# Side-chain preferences of a minibinder for a Streptomyces DUF3558 protein

The target is a DUF3558 domain-containing protein from an unclassified Streptomyces.

Target sequence: MLGGAVVVLGMGAGGWYLYAGDDGYRMDGAVCQEPGLPAVTRTVGDLRLDDGPEERPDSGTGQHTCTYSALTGTGDAVKDVSVVVRIRIRQEGAAQDSGGLMAPPESRRVPVDGVGEKAYTVSAFGNGYQGLVVLDRNAAVTVEVTGRTVQGSLDLSTARPAMIDDARGLLAALEG

Starting binder sequence: SEIEEEDDKLMPELLIEHRKANVKMSKAIFEGDEENYEKFKAIKESSAKKLKEVFEKREKRRQ

Predicted starting complex, target first:
């Protein structure tokens, strides 16, 4: 696979040649956008970027973590939603499931088609936690959405399609 | 009332505390840090309990 017009500009000569010979994602440093996660935002409320990119250097990989939140409503109707996005790019080799979802272990993983080479969701705490893991080529993307009201956990099962849409957009941006 | 105004300030603060604990629990899971996982789980549970107490006290006053 070669560098087309999409790859050419903004990377410099070294990135140009590396990408042209390898069909992988690259971390370009423009992660943790604000506004970000447009589909999740439409579902849960206007997300603010609270923290990130938080880098975690790793041999042969790069990882960035973004933390967003939306605090909406007043009085008894106040609710809070938190979104954590992790993006890990390996310089060589296929992405690995790095774990890191808060939810209980593997028995609750539900496979998802149509995003990346492998993907799954995890739900916990009465749907108040929704996790998505996407593995595609050398990239691993995780999205974790957690929500709560004053009375208890917020049912976030309707956020799963939005999480998938936004993960798709994140992968597209990484090709960039 | 002054009590309702204090509750209206406290509830968002407790939700934020609960959120921060959740984020730190997620980090602890990702890093395999059992000690911090249990620490922030306890903070998450304490803030949830306080939220429930504030809500129930508020409902009782409205009856």
């Amino acid at each position: 696979m070669l560098g087309g017009a999409v790859v050419v500009l903004g990377m410099g000569a070294g990135g140009w040649y590396l990408y042209a010979g390898d069909d992988g994602y690259r971390m370009d440093g423009a992660v943790c956008q604000e506004p970000g996660l447009p589909a999740v935002t439409r579902t849960v409320g206007d997300l603010r970027l609270d923290d990130g990119p938080e880098e975690r250097p790793d041999s042969g990989t790069g990882q960035h973590t973004c933390t967003y939140s939306a605090l909406t409503g007043t009085g008894d109707a106040v609710k809070d939603v938190s979104v954590v996005v992790r993006i890990r790019i390996r310089q060589e080799g296929a992405a690995q499931d790095s774990g890191g979802l808060m939810a209980p272990p593997e028995s609750r993983r539900v496979p998802v088609d149509g995003v990346g080479e492998k993907a799954y969701t995890v739900s916990a705490f009465g749907n108040g936690y929704q996790g998505l893991v996407v593995l595609d080529r050398n990239a691993a993307v995780t999205v974790e959405v957690t929500g709560r009201t004053v009375q208890g956990s917020l049912d976030l099962s309707t956020a799963r399609p939005a999480m998938i849409d936004d993960a798709r957009g994140l992968l597209a941006a990484l090709e960039g | 009332s002054e009590i309702e105004e204090e509750d209206d300030k406290l509830m968002p603060e407790l939700l934020i505390e609960h959120r921060k604990a959740n984020v730190k629990m997620s980090k602890a899971i990702f890093e395999g840090d059992e000690e911090n996982y249990e620490k922030f789980k306890a903070i998450k549970e304490s803030s949830a309990k306080k939220l429930k107490e504030v809500f129930e006290k508020r409902e009782k006053r409205r009856q």

All structures and binding outcomes described here are computed predictions, not measurements.

## The two binder helices

The first variant mutates lysine 44 to isoleucine in the binder's second helix, where Lys44 has no stable contact with the target. It ranks far lower than the starting design, which serves as the baseline, and yields no reliable bound structure. No lost contact accounts for so large an effect.

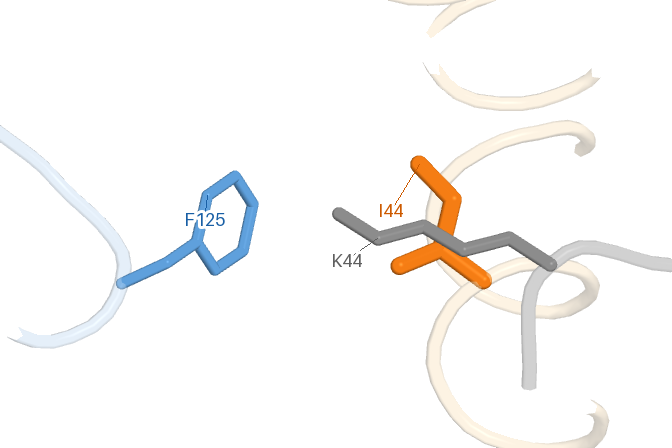
Lysine 44 to isoleucine near target Phe125, with the old side chain in gray, the new one in orange and target residues in blue. The close-ups each come from a single predicted structure, whose polar contacts are dashed; the text follows the consensus of the predictions, so the two can differ.

In the first helix, valine 23 to glutamate replaces a side chain resting on target strand residues Thr67 and Val84. The mutation is expected to hurt badly, and the binder's placement becomes uncertain. Pressing a carboxylate against this largely nonpolar patch probably strips it of water without supplying a partner.

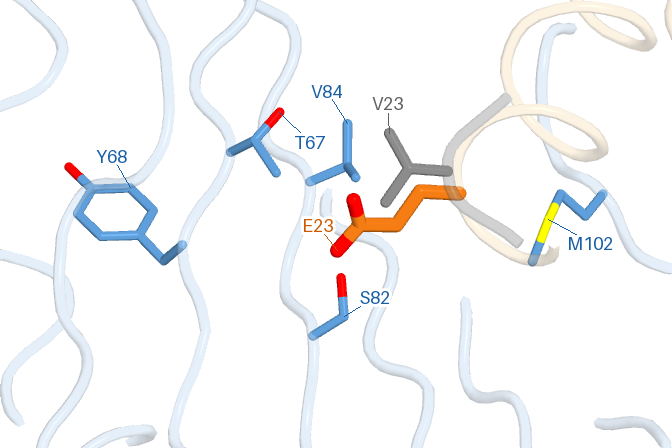
Valine 23 to glutamate, laid onto the baseline pose, with target Thr67, Ser82 and Val84.

The next variant combines leucine 15 to serine with phenylalanine 55 to tryptophan. Leu15 packs against target Val78, Lys79, Arg148 and Thr149, while Phe55, on the second helix, meets target Val150 and Gln151. This is a much poorer predicted binder, with no dependable pose. Serine may leave a cavity, or tryptophan may crowd its neighbors, but the two effects cannot be separated.

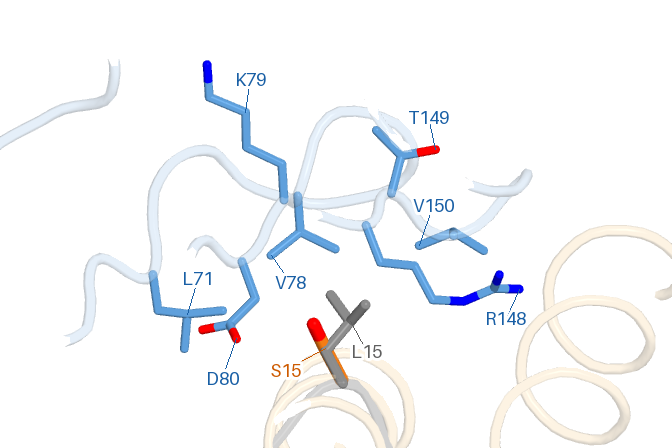
Leucine 15 to serine, laid onto the baseline pose, among target Val78, Lys79, Arg148 and Thr149.

## The Arg86 region and the flanks of the interface

Near the end of the first helix, binder Phe30 lies against target Gln63, Arg86 and Gly100. Mutating phenylalanine 30 to histidine ranks far lower and leaves the complex poorly defined. The smaller, more polar ring may be unable to replace the packing of phenylalanine in this particular sequence.

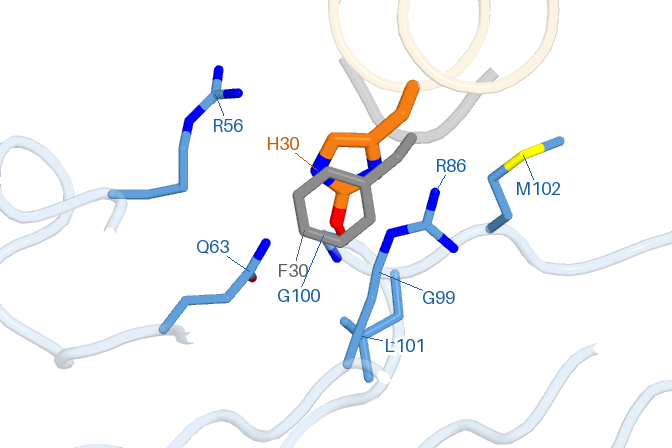
Phenylalanine 30 to histidine beside target Gln63, Arg86 and Gly100.

Methionine 25 to leucine and lysine 44 to tryptophan together alter two binder residues that lack persistent target contacts. The pair is expected to hurt severely, and no convincing complex emerges. The baseline's contacts offer no explanation, and this variant alone cannot apportion the loss.

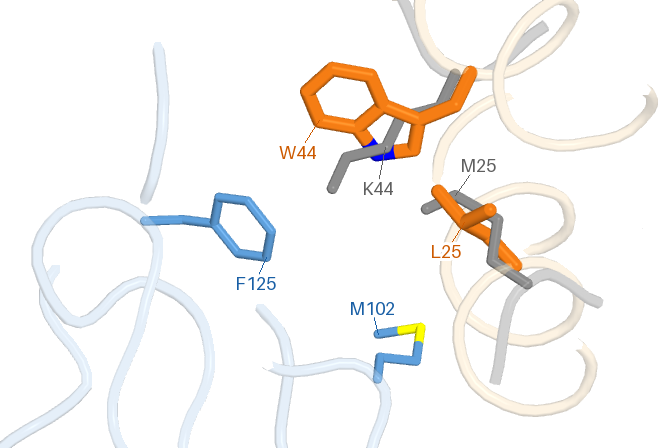
Methionine 25 to leucine and lysine 44 to tryptophan, laid onto the baseline pose, near target Met102 and Phe125.

Phenylalanine 30 to threonine puts a short, branched side chain where the ring meets target Gln63, Arg86 and Gly100. The result is a far poorer predicted binder whose position is unresolved. Threonine probably covers too little of this surface, and it is also less suited to a helix.

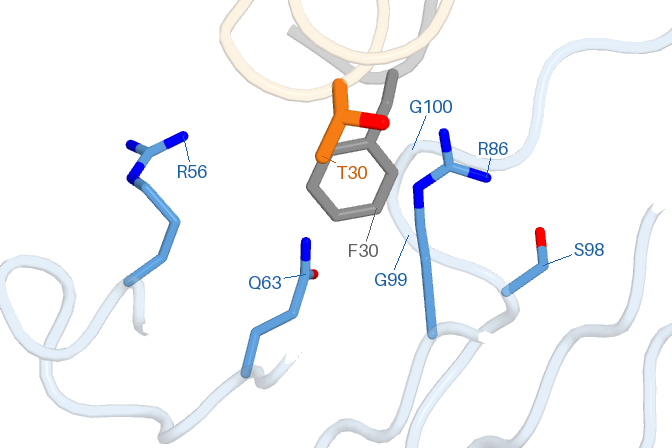
Phenylalanine 30 to threonine, with target Gln63, Arg86 and Gly100.

Histidine 18 to threonine changes a first-helix residue that leans on target Arg148. The variant falls far below the baseline in rank and has no trustworthy binding mode. A flat ring can lie along an arginine side chain, and threonine likely lacks the reach and shape to do the same.

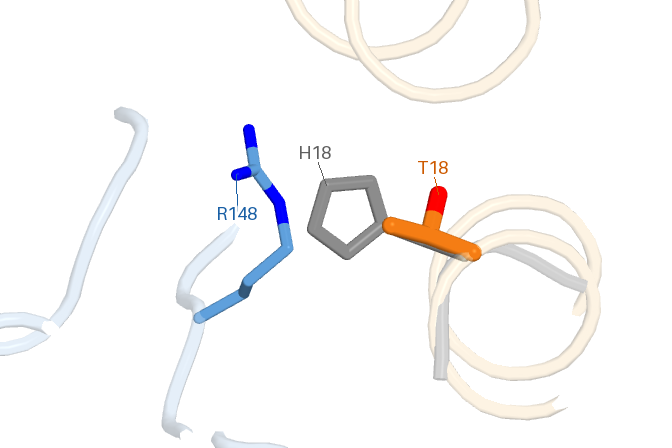
Histidine 18 to threonine next to target Arg148.

Lysine 44 to tryptophan is then made alone, at the second-helix site with no regular target partner. It too is expected to hurt greatly, leaving no credible pose, so the Met25 mutation is not needed for such a loss. Both hydrophobic replacements fare alike, which suggests that lysine's charge or flexibility matters, although the contacts do not show how.

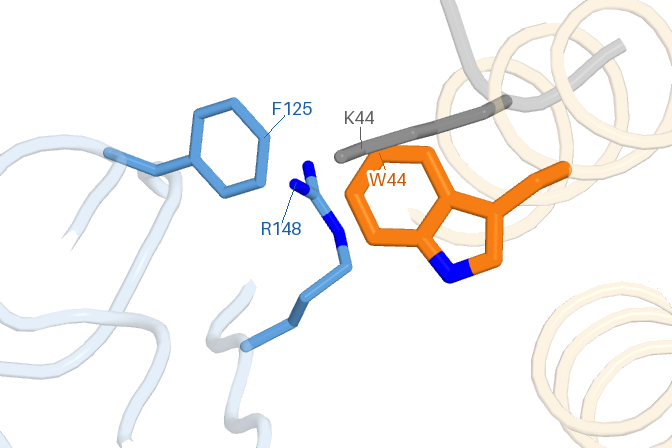
Lysine 44 to tryptophan near target Phe125 and Arg148.

Isoleucine 29 to phenylalanine and phenylalanine 30 to tyrosine enlarge adjacent binder residues. Ile29 touches target Gly100 and Met102, and Phe30 touches target Gln63, Arg86 and Gly100. The variant ranks lower. Phe29 now meets target Leu101 and Met102, while Tyr30 leaves Gln63 and hydrogen-bonds to target Glu144. Binder Ser26 loses its own bond to Glu144, and binder Val23 parts from target Val84. The new contacts seem to come at the expense of established ones, though neither mutation can be singled out.

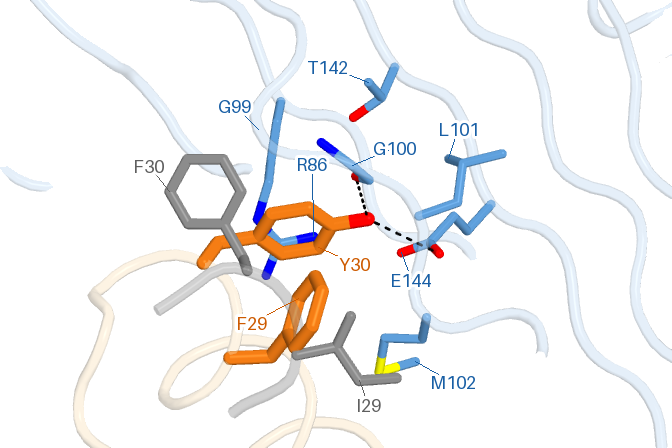
Isoleucine 29 to phenylalanine and phenylalanine 30 to tyrosine, with target Arg86, Leu101, Met102 and Glu144.

## Along the first helix

Toward the binder's amino terminus, aspartate 8 to leucine replaces a residue that only grazes target Gly75. This gives a much poorer predicted binder that cannot be placed with confidence. So marginal a contact does not explain the result, and the aspartate may matter more to the binder's own structure.

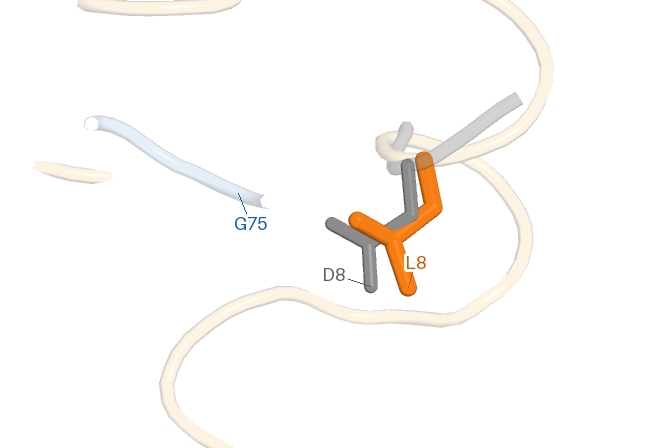
Aspartate 8 to leucine, laid onto the baseline pose, near target Gly75.

Binder Ser26 hydrogen-bonds to target Arg86 and Glu144 and sits against target Met102. Changing serine 26 to histidine is expected to hurt substantially, and no well-defined complex remains. A hydroxyl can donate and accept hydrogen bonds in very little space, whereas an imidazole is probably too bulky here.

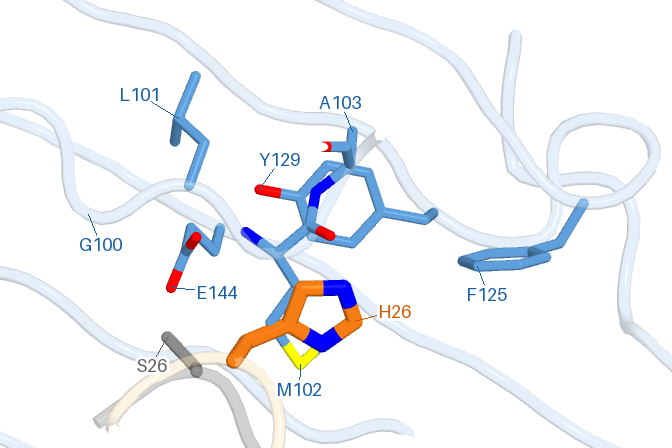
Serine 26 to histidine, laid onto the baseline pose, with target Met102, Phe125 and Glu144.

Proline 12 to isoleucine affects a binder residue in only glancing contact with target Leu71 and Val78. The variant ranks higher and becomes the baseline. Ile12 packs against Val78, and binder Leu15 trades target Thr149 for Val150, while binder Met11 leaves target Gly75. The gain plausibly comes from a better nonpolar fit, perhaps aided by restoring the backbone amide hydrogen that proline lacks.

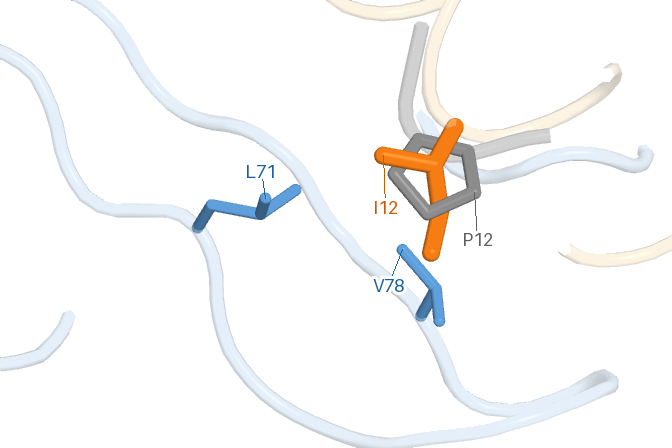
Proline 12 to isoleucine beside target Leu71 and Val78.

## The two ends of the binding face

On this baseline, isoleucine 29 to proline is paired with phenylalanine 55 to proline. Ile29 rests on target Gly100 and Met102, and Phe55 on target Val150 and Gln151. The combination is a poorer predicted binder. Pro29 makes no lasting target contact, Pro55 retains only Val150, and binder Phe30 loses target Gln63. Reduced packing and a proline in each helix are both plausible causes.

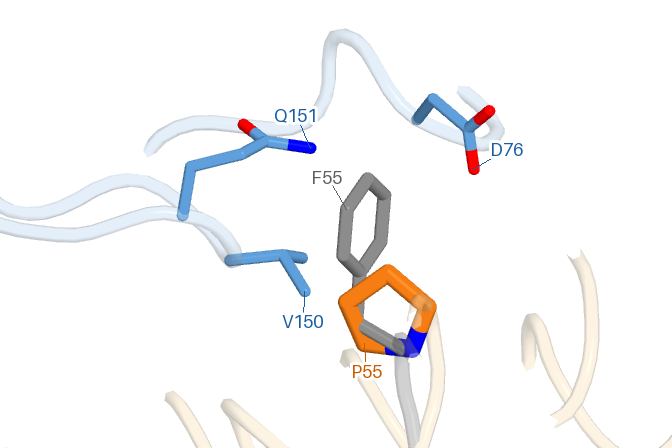
Phenylalanine 55 to proline, with target Asp76, Val150 and Gln151.

Another variant reverts isoleucine 12 to proline and mutates phenylalanine 30 to tyrosine, altering the contacts with target Val78 at one end and target Gln63 and Arg86 at the other. It ranks much lower, without a reliable pose. The reversion gives up a known predicted gain, but the starting design does form a modelled complex with Pro12, so tyrosine probably contributes to the loss.

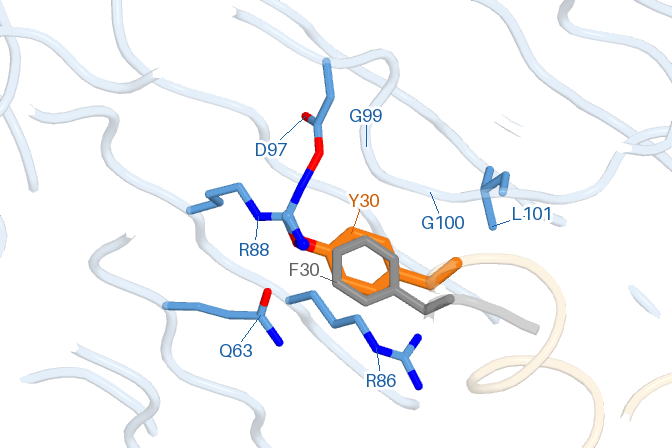
Phenylalanine 30 to tyrosine among target Gln63, Arg86, Arg88 and Gly100.

Lysine 27 to valine accompanies phenylalanine 30 to histidine. Binder Lys27 forms a salt bridge with target Glu54, and Phe30 packs on target Gln63 and Arg86. The variant ranks about level with the baseline and is not carried forward. Val27 has no steady partner, but His30 keeps the ring's packing and hydrogen-bonds to target Gln63, Arg86 and Arg88. Binder Met25 also reaches target Met102. These gains may offset the lost salt bridge. Since histidine fares so differently on the starting design, its acceptance appears to depend on Ile12, Val27 or both.

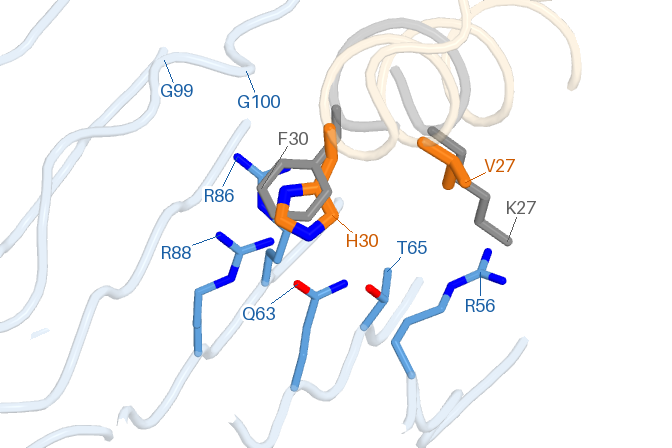
Lysine 27 to valine and phenylalanine 30 to histidine, with target Gln63, Arg86 and Arg88.

## The target's charged strands and adjoining loops

Methionine 11 to serine shortens a first-helix residue touching target Val150, while alanine 48 to glutamate lengthens a second-helix residue that scarcely reaches target Arg148. Together they are expected to help, and both enter the baseline. Ser11 keeps the Val150 contact, and Glu48 packs against Arg148. Binder Leu15, Asn22 and Met25 gain contacts with target Thr149, Thr146 and Met102, respectively, although the backbone of binder Ser26 loses a hydrogen bond to target Arg86. An acidic neighbor should suit Arg148, but no salt bridge is seen and neither mutation is tested alone.

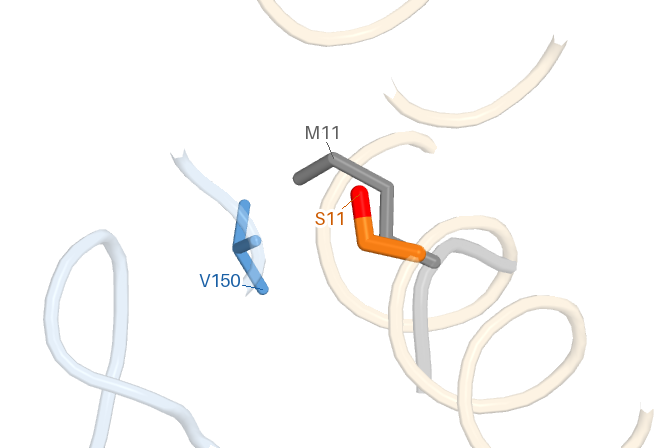
Methionine 11 to serine beside target Val150.

Arginine 19 to lysine preserves the charge of a binder residue that forms salt bridges with target Asp50 and Asp80, hydrogen-bonds to target Ser69 and packs on target Ser82. The variant is a far poorer predicted binder. Lys19 keeps only the Ser82 contact, the binder shifts, and its Asn22 loses target Met102 and Thr146. Charge alone seems insufficient, probably because arginine's broad guanidinium group can engage several partners at once in a way that a single amino group cannot.

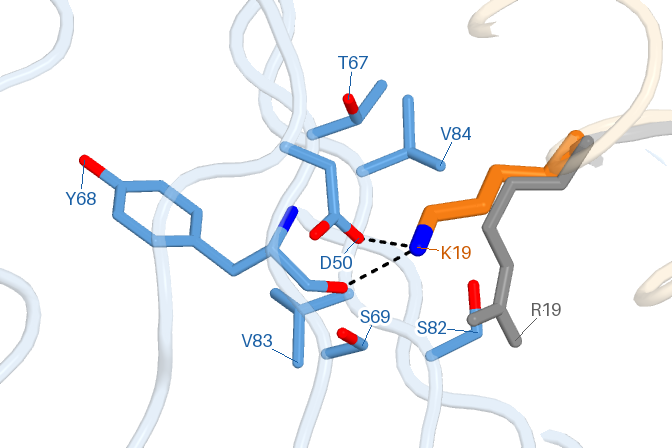
Arginine 19 to lysine, with the old binder laid onto the new pose, near target Asp50, Ser69 and Ser82.

Isoleucine 29 to alanine trims the binder side chain lying on target Gly100 and Met102. This variant ranks higher and is retained. Ala29 merely brushes the loop, but binder Phe30 gains a backbone-to-backbone hydrogen bond with Gly100, while binder Lys27 loses a salt bridge to target Asp51. A small, helix-favoring residue likely lets the two backbones approach. That reading fits the lower ranks with bulky phenylalanine or helix-disrupting proline here, though both come with a second mutation.

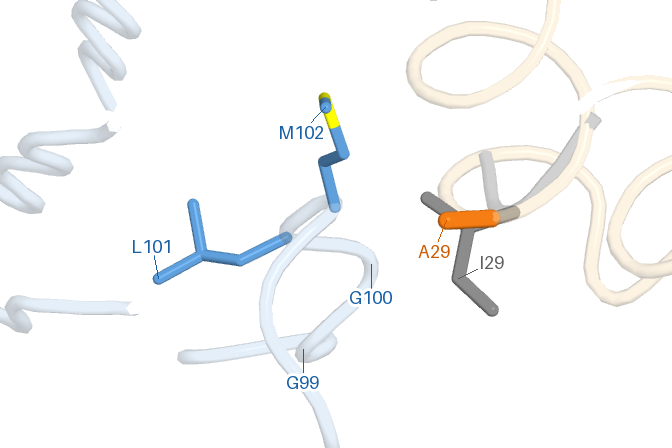
Isoleucine 29 to alanine beside target Gly100, Leu101 and Met102.

## What the target favors

The best design overall carries Ser11, Ile12, Ala29 and Glu48. It ranks far higher than the starting design, and its interface is predicted with confidence.

Final binder sequence: SEIEEEDDKLSIELLIEHRKANVKMSKAAFEGDEENYEKFKAIKESSEKKLKEVFEKREKRRQ

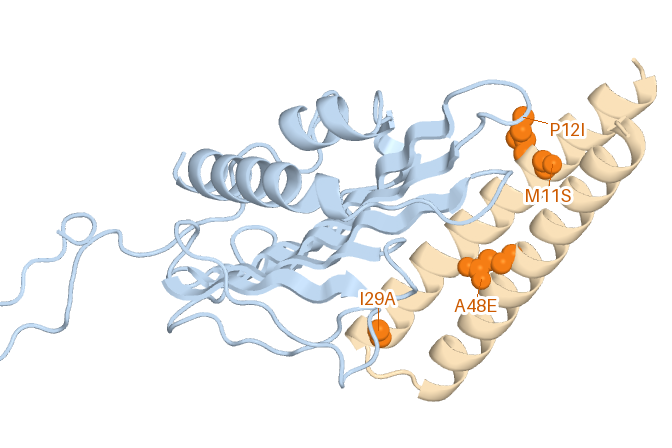
The final complex, with the target in pale blue, the binder in pale orange and side chains that differ from the start as orange spheres.

The predictions favor an interface carried mainly by the first helix. At its center, binder position 19 needs arginine to span target Asp50, Asp80 and Ser69. Position 26 suits a small hydrogen-bonding residue between target Arg86 and Glu144, and position 23 a compact nonpolar one over target Thr67. Position 30 prefers a ring against target Gln63 and Arg86, with phenylalanine the safest choice and histidine tolerated in one context. Beside it, alanine at 29 leaves room for the target's Gly100 loop.

At the other end, the models favor isoleucine over proline at binder position 12 and retain Leu15 against target Val78 and Val150. Binder His18, Glu48 and Leu51 surround target Arg148, with Glu48 supported only in combination with Ser11. The second helix also supplies Phe55 against target Gln151, Lys44 against target Phe125, and the untested Arg58 and Arg62, which form salt bridges with target Asp76.

The predictions argue against lysine at binder position 19, a negative charge at 23, bulk at 26, threonine at 18 or 30, and probably tyrosine at 30 and prolines within the helices. They also disfavor hydrophobic replacements for binder Asp8 and Lys44, a reminder that a residue with little apparent target contact is not necessarily free to change.